User: The target is a Uma2 family endonuclease from the Bacteroidota/Chlorobiota group, possibly just one domain of it.

Target sequence: MNTAIAPKHWTYDDYLQLSDEIRYEILEGDLAMAPAPDSNHQITSMEVEFPMETFVRTQKLGIVLHAPIDVILSKQVVLQPDILFVSKERREIVQKRGVFGAPDIVIEIVSPGSVQADRYRKKDIYQEHGVREYWIIDPRNKSIEIFALTERGYELHSIAEESGIVESIVLAGFTLDIEPIFQQLID

Starting minibinder: DAAMNYEIARYANQHGSMSADELRDEVEKFKDDDPLLRELIEDFLAENDSITLDEWAQLILLYRELKAQ

Computed backbone of the complex, before any changes:
């Protein structure tokens, strides 16, 4: 009877006791495991991060980071986005152990092992914590969707499928041609 | 064993749970013969026919706490 383990409300303090070889996330107190990236996930990440980092560094706009990196949004919300941007005005949230607060941009790349319900839940969490711009990149569908935070929540700001240009609100003037990105993928 | 821990966690996360038979098979596959860990696993499975990621993570934390004593 008492060997039955009851569901736990996980916290950041609990997270710190977990093993380093497993990439955990905490979704409003619920434990999840970040899916392992495959090579196409990593190729997609690099093809997006490189032009974004170039744009950000050239104009000294802030900092771009990629997974593995902890984003701590609350005691019960610990996430590991694939790519993030924090403006220079908010650089104090970037600490040695991780990012303590909402990045200005979060980018998630769909992987084969991802749990779809967790993906929808993460979008709602980022919205609730004030992440101003949220990207969903789907290498299988060859799509990029960019949501911008408004008073009414996330609204689709920019989208392209197979080909076309997407644009950022937070990084004014940053655009990305999506066709070359998905042409690099391994079949 | 770190490789066993990873595989059990990955499977339970991706599939929602791992059955008792699957868990026992993973322990035998990795030839983990730590008697404390085996006792904790079997005590859990006496009351449960599967294990979730949450339950496995808690069992591992308990194992580490008891091992440190």
């Amino acid at each position: 009877m008492n060997t039955a383990i009851a569901p736990k409300h996980w916290t950041y303090d609990d997270y710190l006791q977990l093993s380093d070889e497993i990439r955990y996330e905490i979704l409003e107190g619920d434990l999840a495991m970040a899916p392992a990236p495959d090579s196409n996930h990593q190729i997609t990440s690099m093809e997006v991060e490189f032009p974004m980092e170039t744009f950000v560094r050239t104009q000294k706009l802030g900092i771009v980071l990629h997974a593995p990196i902890d984003v701590i949004l609350s005691k019960q919300v610990v996430l590991q986005p694939d790519i993030l941007f924090v403006s220079k005005e908010r650089r104090e949230i970037v600490q040695k152990r991780g990012v303590f607060g909402a990045p200005d941009i979060v980018i998630e790349i769909v992987s084969p092992g991802s749990v779809q319900a967790d993906r929808y839940r993460k979008k709602d969490i980022y919205q609730e914590h004030g992440v101003r711009e949220y990207w969903i990149i789907d290498p299988r569908n060859k799509s990029i969707e960019i949501f911008a935070l408004t008073e009414r929540g996330y609204e689709l700001h920019s989208i392209a499928e197979e080909s076309g240009i997407v644009e950022s609100i937070v990084l004014a003037g940053f655009t990305l041609d999506i066709e070359p990105i998905f042409q690099q993928l391994i079949d | 064993d770190a490789a066993m821990n990873y595989e059990i966690a990955r499977y339970a996360n991706q599939h929602g749970s791992m059955s008792a038979d699957e868990l026992r098979d993973e322990v035998e596959k990795f030839k983990d013969d730590d008697p404390l860990l085996r006792e904790l696993i079997e005590d859990f499975l006496a009351e449960n026919d599967s294990i979730t990621l949450d339950e496995w993570a808690q069992l591992i934390l308990l194992y580490r706490e008891l091992k440190a004593q």

All structures and outcomes here come from computation rather than experiment.

Following L61I, how does the binder compare with the starting design in predicted binding?

Reply: It is predicted to bind better. In the binder's fourth helix, L61 lies against the target's W10, Q17 and L18, while I61 keeps only W10. New contacts appear elsewhere: binder N5 hydrogen-bonds to target E21, and binder L53 and L59 meet target Y24 and I5. Isoleucine, which branches closer to the backbone, may let the helix settle more snugly. This becomes the best design so far.

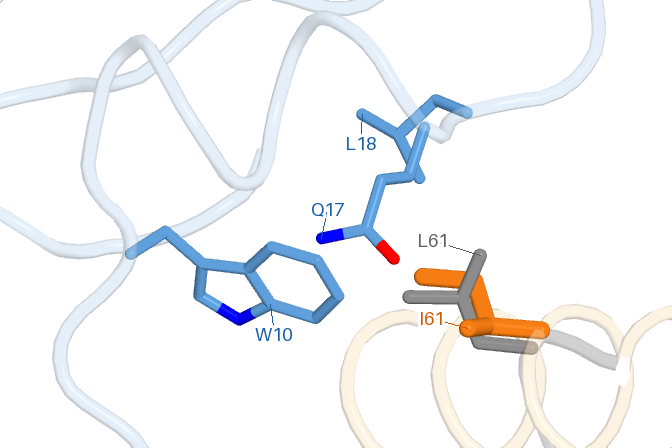
L61I beside target W10, Q17 and L18, with the old side chain gray, the new one orange and the target's residues blue. Here and below, any dashes link polar atoms that lie close in one sampled model; the text follows the consensus of the predictions, so the two can differ.

User: Would D54N+A57I be expected to help or hurt the interaction?

Reply: Hurt, in the prediction. Both positions face the target's W10 from the fourth helix. N54 keeps the hydrogen bond to W10 and adds one to the target's K8 backbone, while I57 reaches beyond W10 to Y24 and L31. However, binder A2, L53 and L59 lose touch with target E21, Y24 and I5, respectively. The bulkier isoleucine may prop the helix away, though either change could be responsible. Neither is kept.

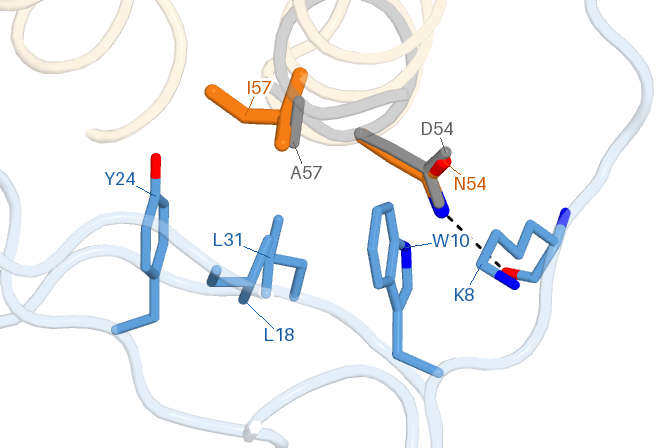
D54N+A57I with target K8, W10, L18, Y24 and L31.

User: Is the D43E variant predicted to bind more tightly than the best design so far?

Reply: No, predicted binding is essentially unchanged. D43, in the third helix, has no stable contact. The longer glutamate reaches the target's M1 and T3 and hydrogen-bonds to the M1 backbone, and binder L36, L40 and L66 also meet M1. Chain ends are often mobile, which may be why these contacts add so little. D43 stays.

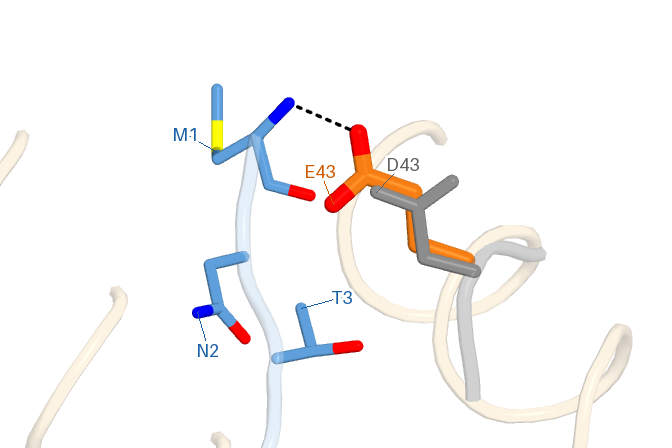
D43E near target M1, N2 and T3.

User: Is A2S+D54S modelled as a stronger binder?

Reply: Yes, it is modelled as stronger. In the first helix, A2 rests against the target's E21, which S2 only grazes. S54 keeps both the hydrogen bond and the packing that aspartate has with target W10. A small, neutral hydroxyl may be cheaper to bury there than a carboxylate, but the contacts show no obvious gain, and neither change is tested alone. Both join L61I in the best design so far.

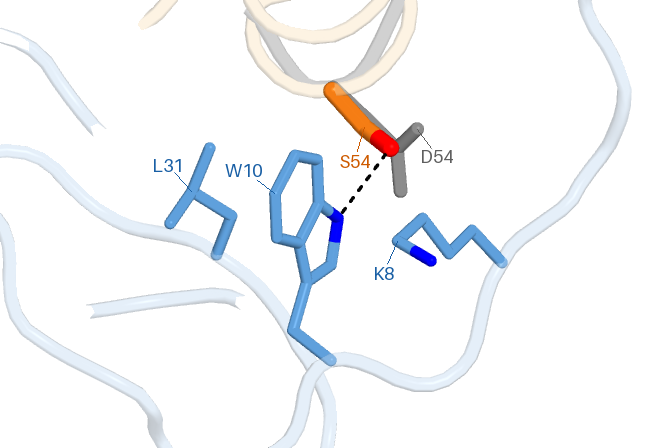
D54S with target K8, W10 and L31.

User: Does A9M weaken or strengthen the predicted association?

Reply: It weakens it greatly in the prediction. A9, in the first helix, just brushes the target's I22 and M33. Methionine presses against I22 and Y24, and binder Y6 and I61 pick up target I22 and L18. But binder L53 loses target Y24 and M33, and binder R64 loses its hydrogen bond to target S19. The long side chain seems to intrude on space that L53 uses, shifting the fit. A9 stays.

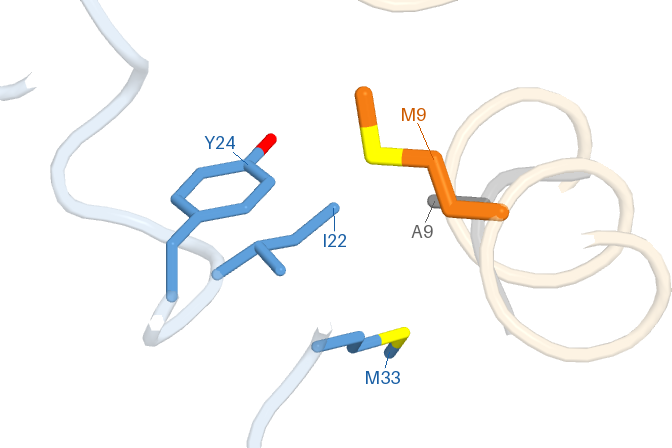
A9M among target I22, Y24 and M33.

User: What is the predicted effect of E65K on binding?

Reply: None. Glutamate and lysine at this spot late in the fourth helix both just skim the target's Q17. Reversing the charge probably matters little because the side chain lies at the edge of the interface. The change is not kept.

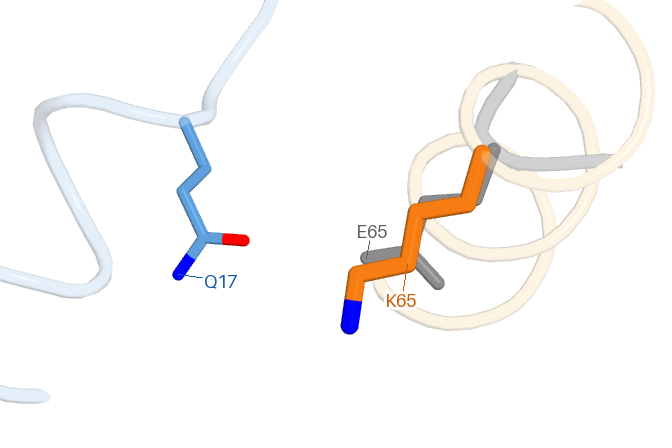
E65K near target Q17.

User: Following D43E+N48A, how does predicted binding compare with the best design so far?

Reply: It is predicted to be comparable. D43 now brushes the target's T3, and E43 lies against M1 instead. Position 48, in a binder loop, has no lasting contact as asparagine or alanine. As with D43E alone, reaching the target's first residue brings no evident benefit, and neither change is carried forward.

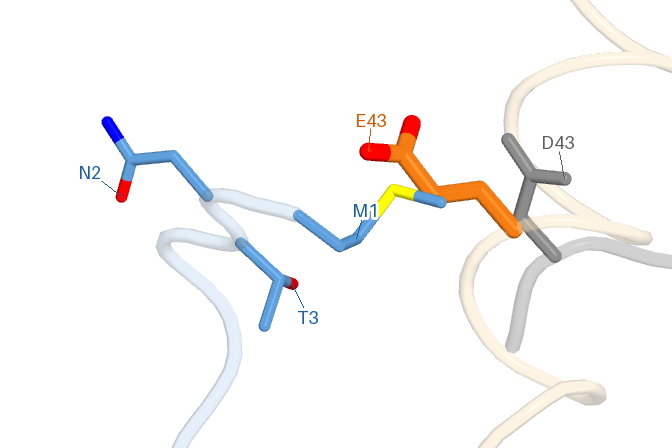
D43E alongside target M1, N2 and T3.

User: Would N13F help or hurt, according to the predictions?

Reply: Neither, really, as modelled. N13, in the first helix, touches the target's M33 and hydrogen-bonds to its backbone. Phenylalanine cannot make that bond but spreads over target A32, M33, V115 and D118. Binder Y6 and Q14 gain hydrogen bonds to the backbone of target A36 and G113, while binder R10 and L53 lose target M33 and Y24. The gains and losses plausibly cancel, and N13 stays.

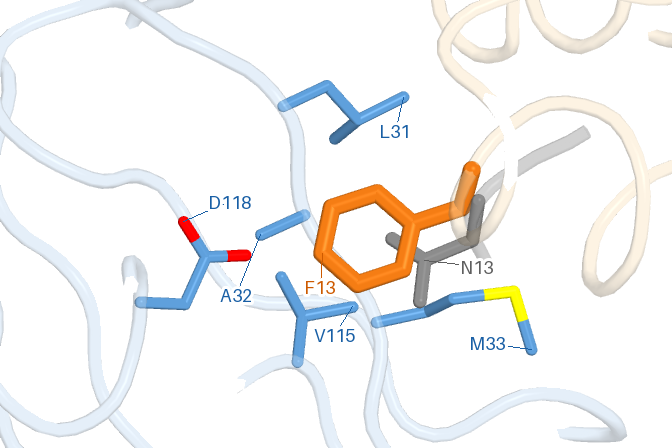
N13F with target L31, A32, M33, V115 and D118.

User: Is the F44M variant expected to bind more tightly?

Reply: No, its predicted binding is weaker. F44, in the third helix, sits against the target's I5, which methionine hardly reaches. A broad, rigid ring probably covers that hydrophobic side chain better than a thin, flexible chain can. F44 stays.

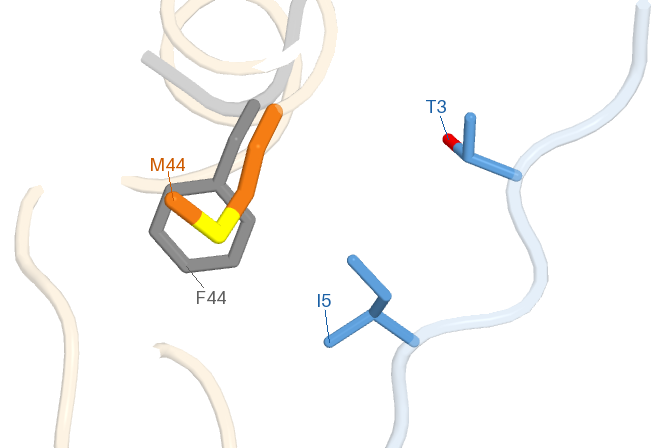
F44M beside target T3 and I5.

User: Is E47V+L66K a stronger binder in the model?

Reply: No, it is predicted to bind about as well. Position 47, in the third helix, makes no consistent contact with either side chain. In the fourth helix, L66 touches the target's M1, and lysine gives that up. This again suggests that M1 contributes little. Neither change is kept.

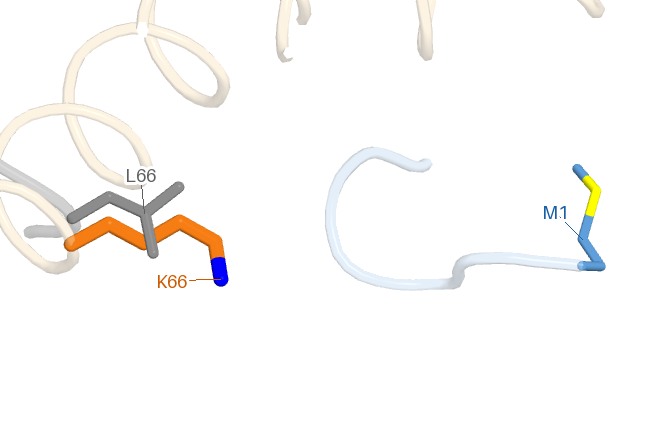
L66K near target M1.

User: Does I61T weaken or strengthen the computed association?

Reply: It is computed to do neither. I61 leans on the target's W10, whereas the smaller, polar threonine only grazes L18. Contact with W10 from this position therefore looks dispensable. Threonine and isoleucine both branch next to the backbone, so the earlier gain may owe more to shape, or to removing leucine, than to hydrophobic contact. I61 stays.

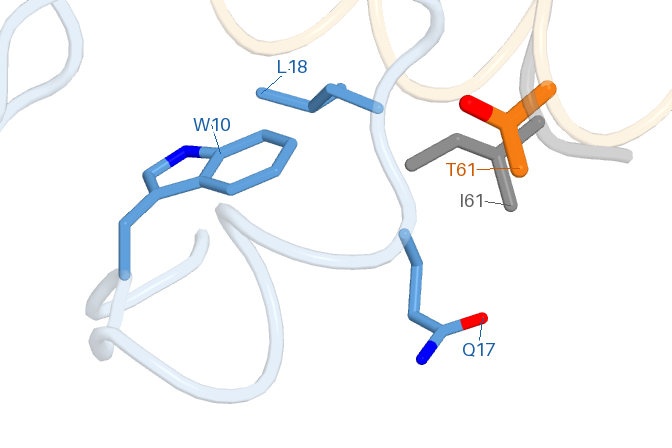
I61T with target W10, Q17 and L18.

User: Give the predicted binding consequence of E47M.

Reply: None. Like glutamate and valine, methionine at binder position 47 finds no stable partner on the target. A hydrophobic side chain presumably gains nothing without a surface to bury against. E47 stays.

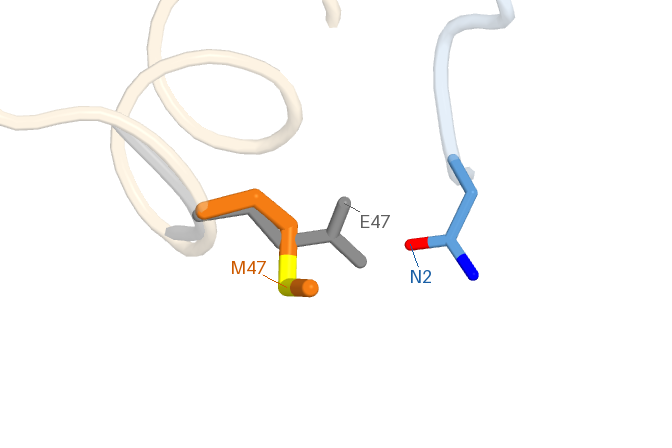
E47M and target N2.

User: Following L53R, how does the binder compare with the best design so far in modelled binding?

Reply: It is predicted to bind far worse. L53, early in the fourth helix, nestles among the target's Y24, L31, A32 and M33, a largely hydrophobic patch on its strands. Arginine keeps A32 and hydrogen-bonds to the L31 backbone, but loses the packing against Y24, L31 and M33. Binder I61 also picks up target L18. A long, charged side chain appears to be a poor substitute for leucine on this patch, and L53 stays.

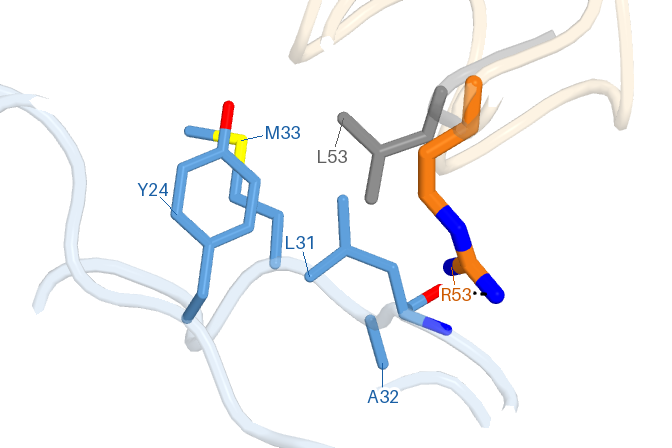
L53R against target Y24, L31, A32 and M33.

User: Would E55W+E65M be predicted to help or hurt?

Reply: Hurt, and by a lot, in the prediction. In the fourth helix, E55 lies against the target's I5 and E65 skims Q17. The variant cannot be placed on the target with confidence, so its contacts are unknown. Since position 65 tolerates lysine, crowding by tryptophan near I5 is the likelier cause, but the two changes are not separated. Both are dropped.

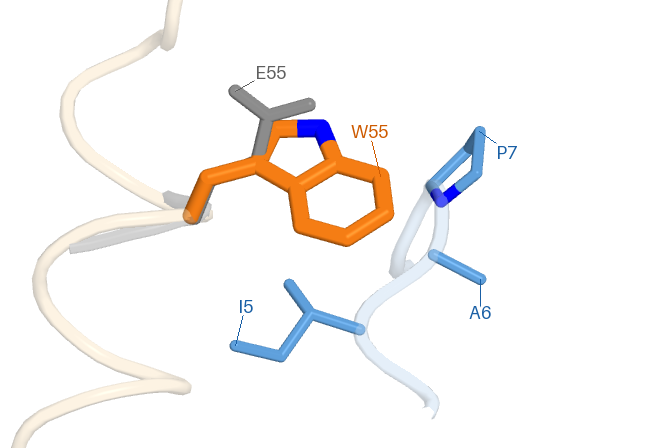
E55W, with the variant laid onto the earlier design's pose, near target I5, A6 and P7.

User: Does the model have Y6I+R64S binding more tightly?

Reply: No, modelled binding is essentially unchanged. In the first helix, Y6 rests on the target's M33, and isoleucine meets I22 instead. In the fourth, R64 packs against and hydrogen-bonds to target S19 and forms a salt bridge with E21, all of which serine loses. Those polar links may be worth little in competition with water, or I6 may make up for them. Neither change is kept.

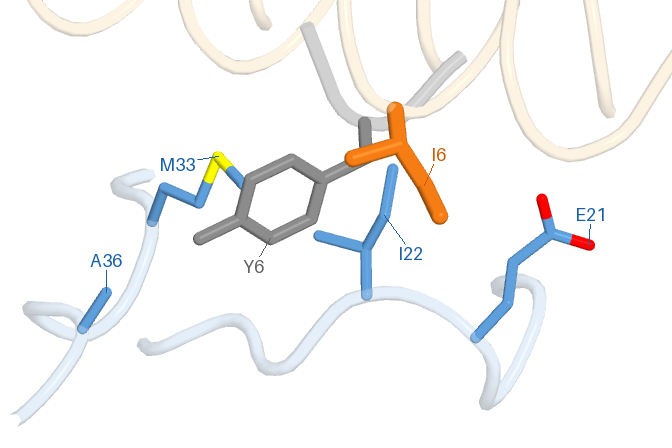
Y6I with target E21, I22, M33 and A36.

User: Is L40F+L59M predicted to be a stronger binder?

Reply: No, it is expected to bind about as well. L40, in the third helix, has no regular contact, while phenylalanine reaches the target's M1 and T3. In the fourth helix, M59 meets target I5 just as leucine does, and binder L62 now touches I5 too. More packing along the target's N-terminal tail again seems to add little, and the pair is not kept.

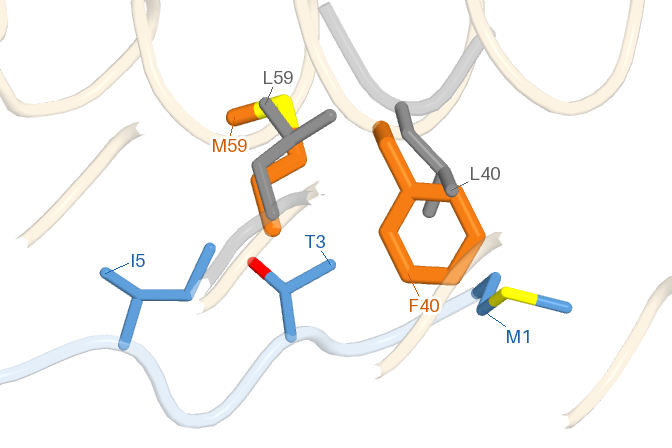
L40F+L59M with target M1, T3 and I5.

User: Which design is best overall, and what does this target want from a binder?

Reply: The best is A2S+D54S+L61I. It is predicted to bind far better than the starting design, and its modelled interface is confident.

Final sequence: DSAMNYEIARYANQHGSMSADELRDEVEKFKDDDPLLRELIEDFLAENDSITLSEWAQLIILYRELKAQ

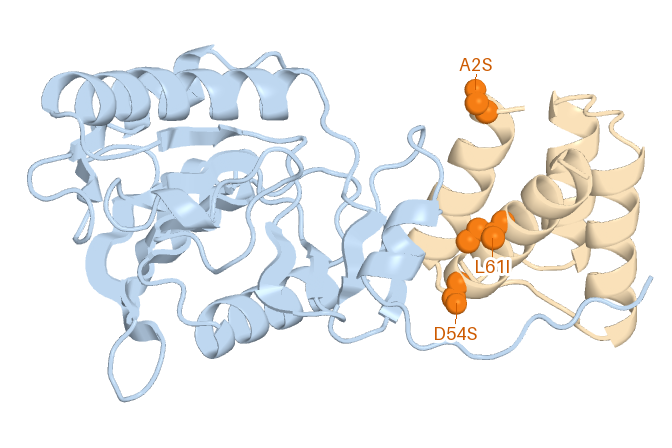
The whole final complex, with the target pale blue, the binder pale orange and the side chains that differ from the start as orange spheres.

The predictions favor a binder whose fourth helix spans the target's I5, W10 and the strand patch of Y24, L31, A32 and M33. That patch suits a hydrophobic leucine at binder position 53, with a small alanine at 9 leaving it room. Around target W10, they favor compact side chains: a hydrogen-bonding serine at 54 and alanine at 57, both judged only from paired changes, and isoleucine or threonine at 61.

Target I5 prefers aromatic F44 to methionine, and also rests against binder E55, Q58 and L59. Q58 further touches target K8 and W10 and hydrogen-bonds to the A6 backbone, though it is never varied. In the first helix, Y6, R10 and N13 cover target M33, with some latitude at 6 and 13.

The predictions argue against arginine at 53, a long side chain at 9 and, less certainly, added bulk at 55 or 57. They show little to gain from extra contacts with target M1 and T3, or from the changes tried at binder positions 47, 48 and 65.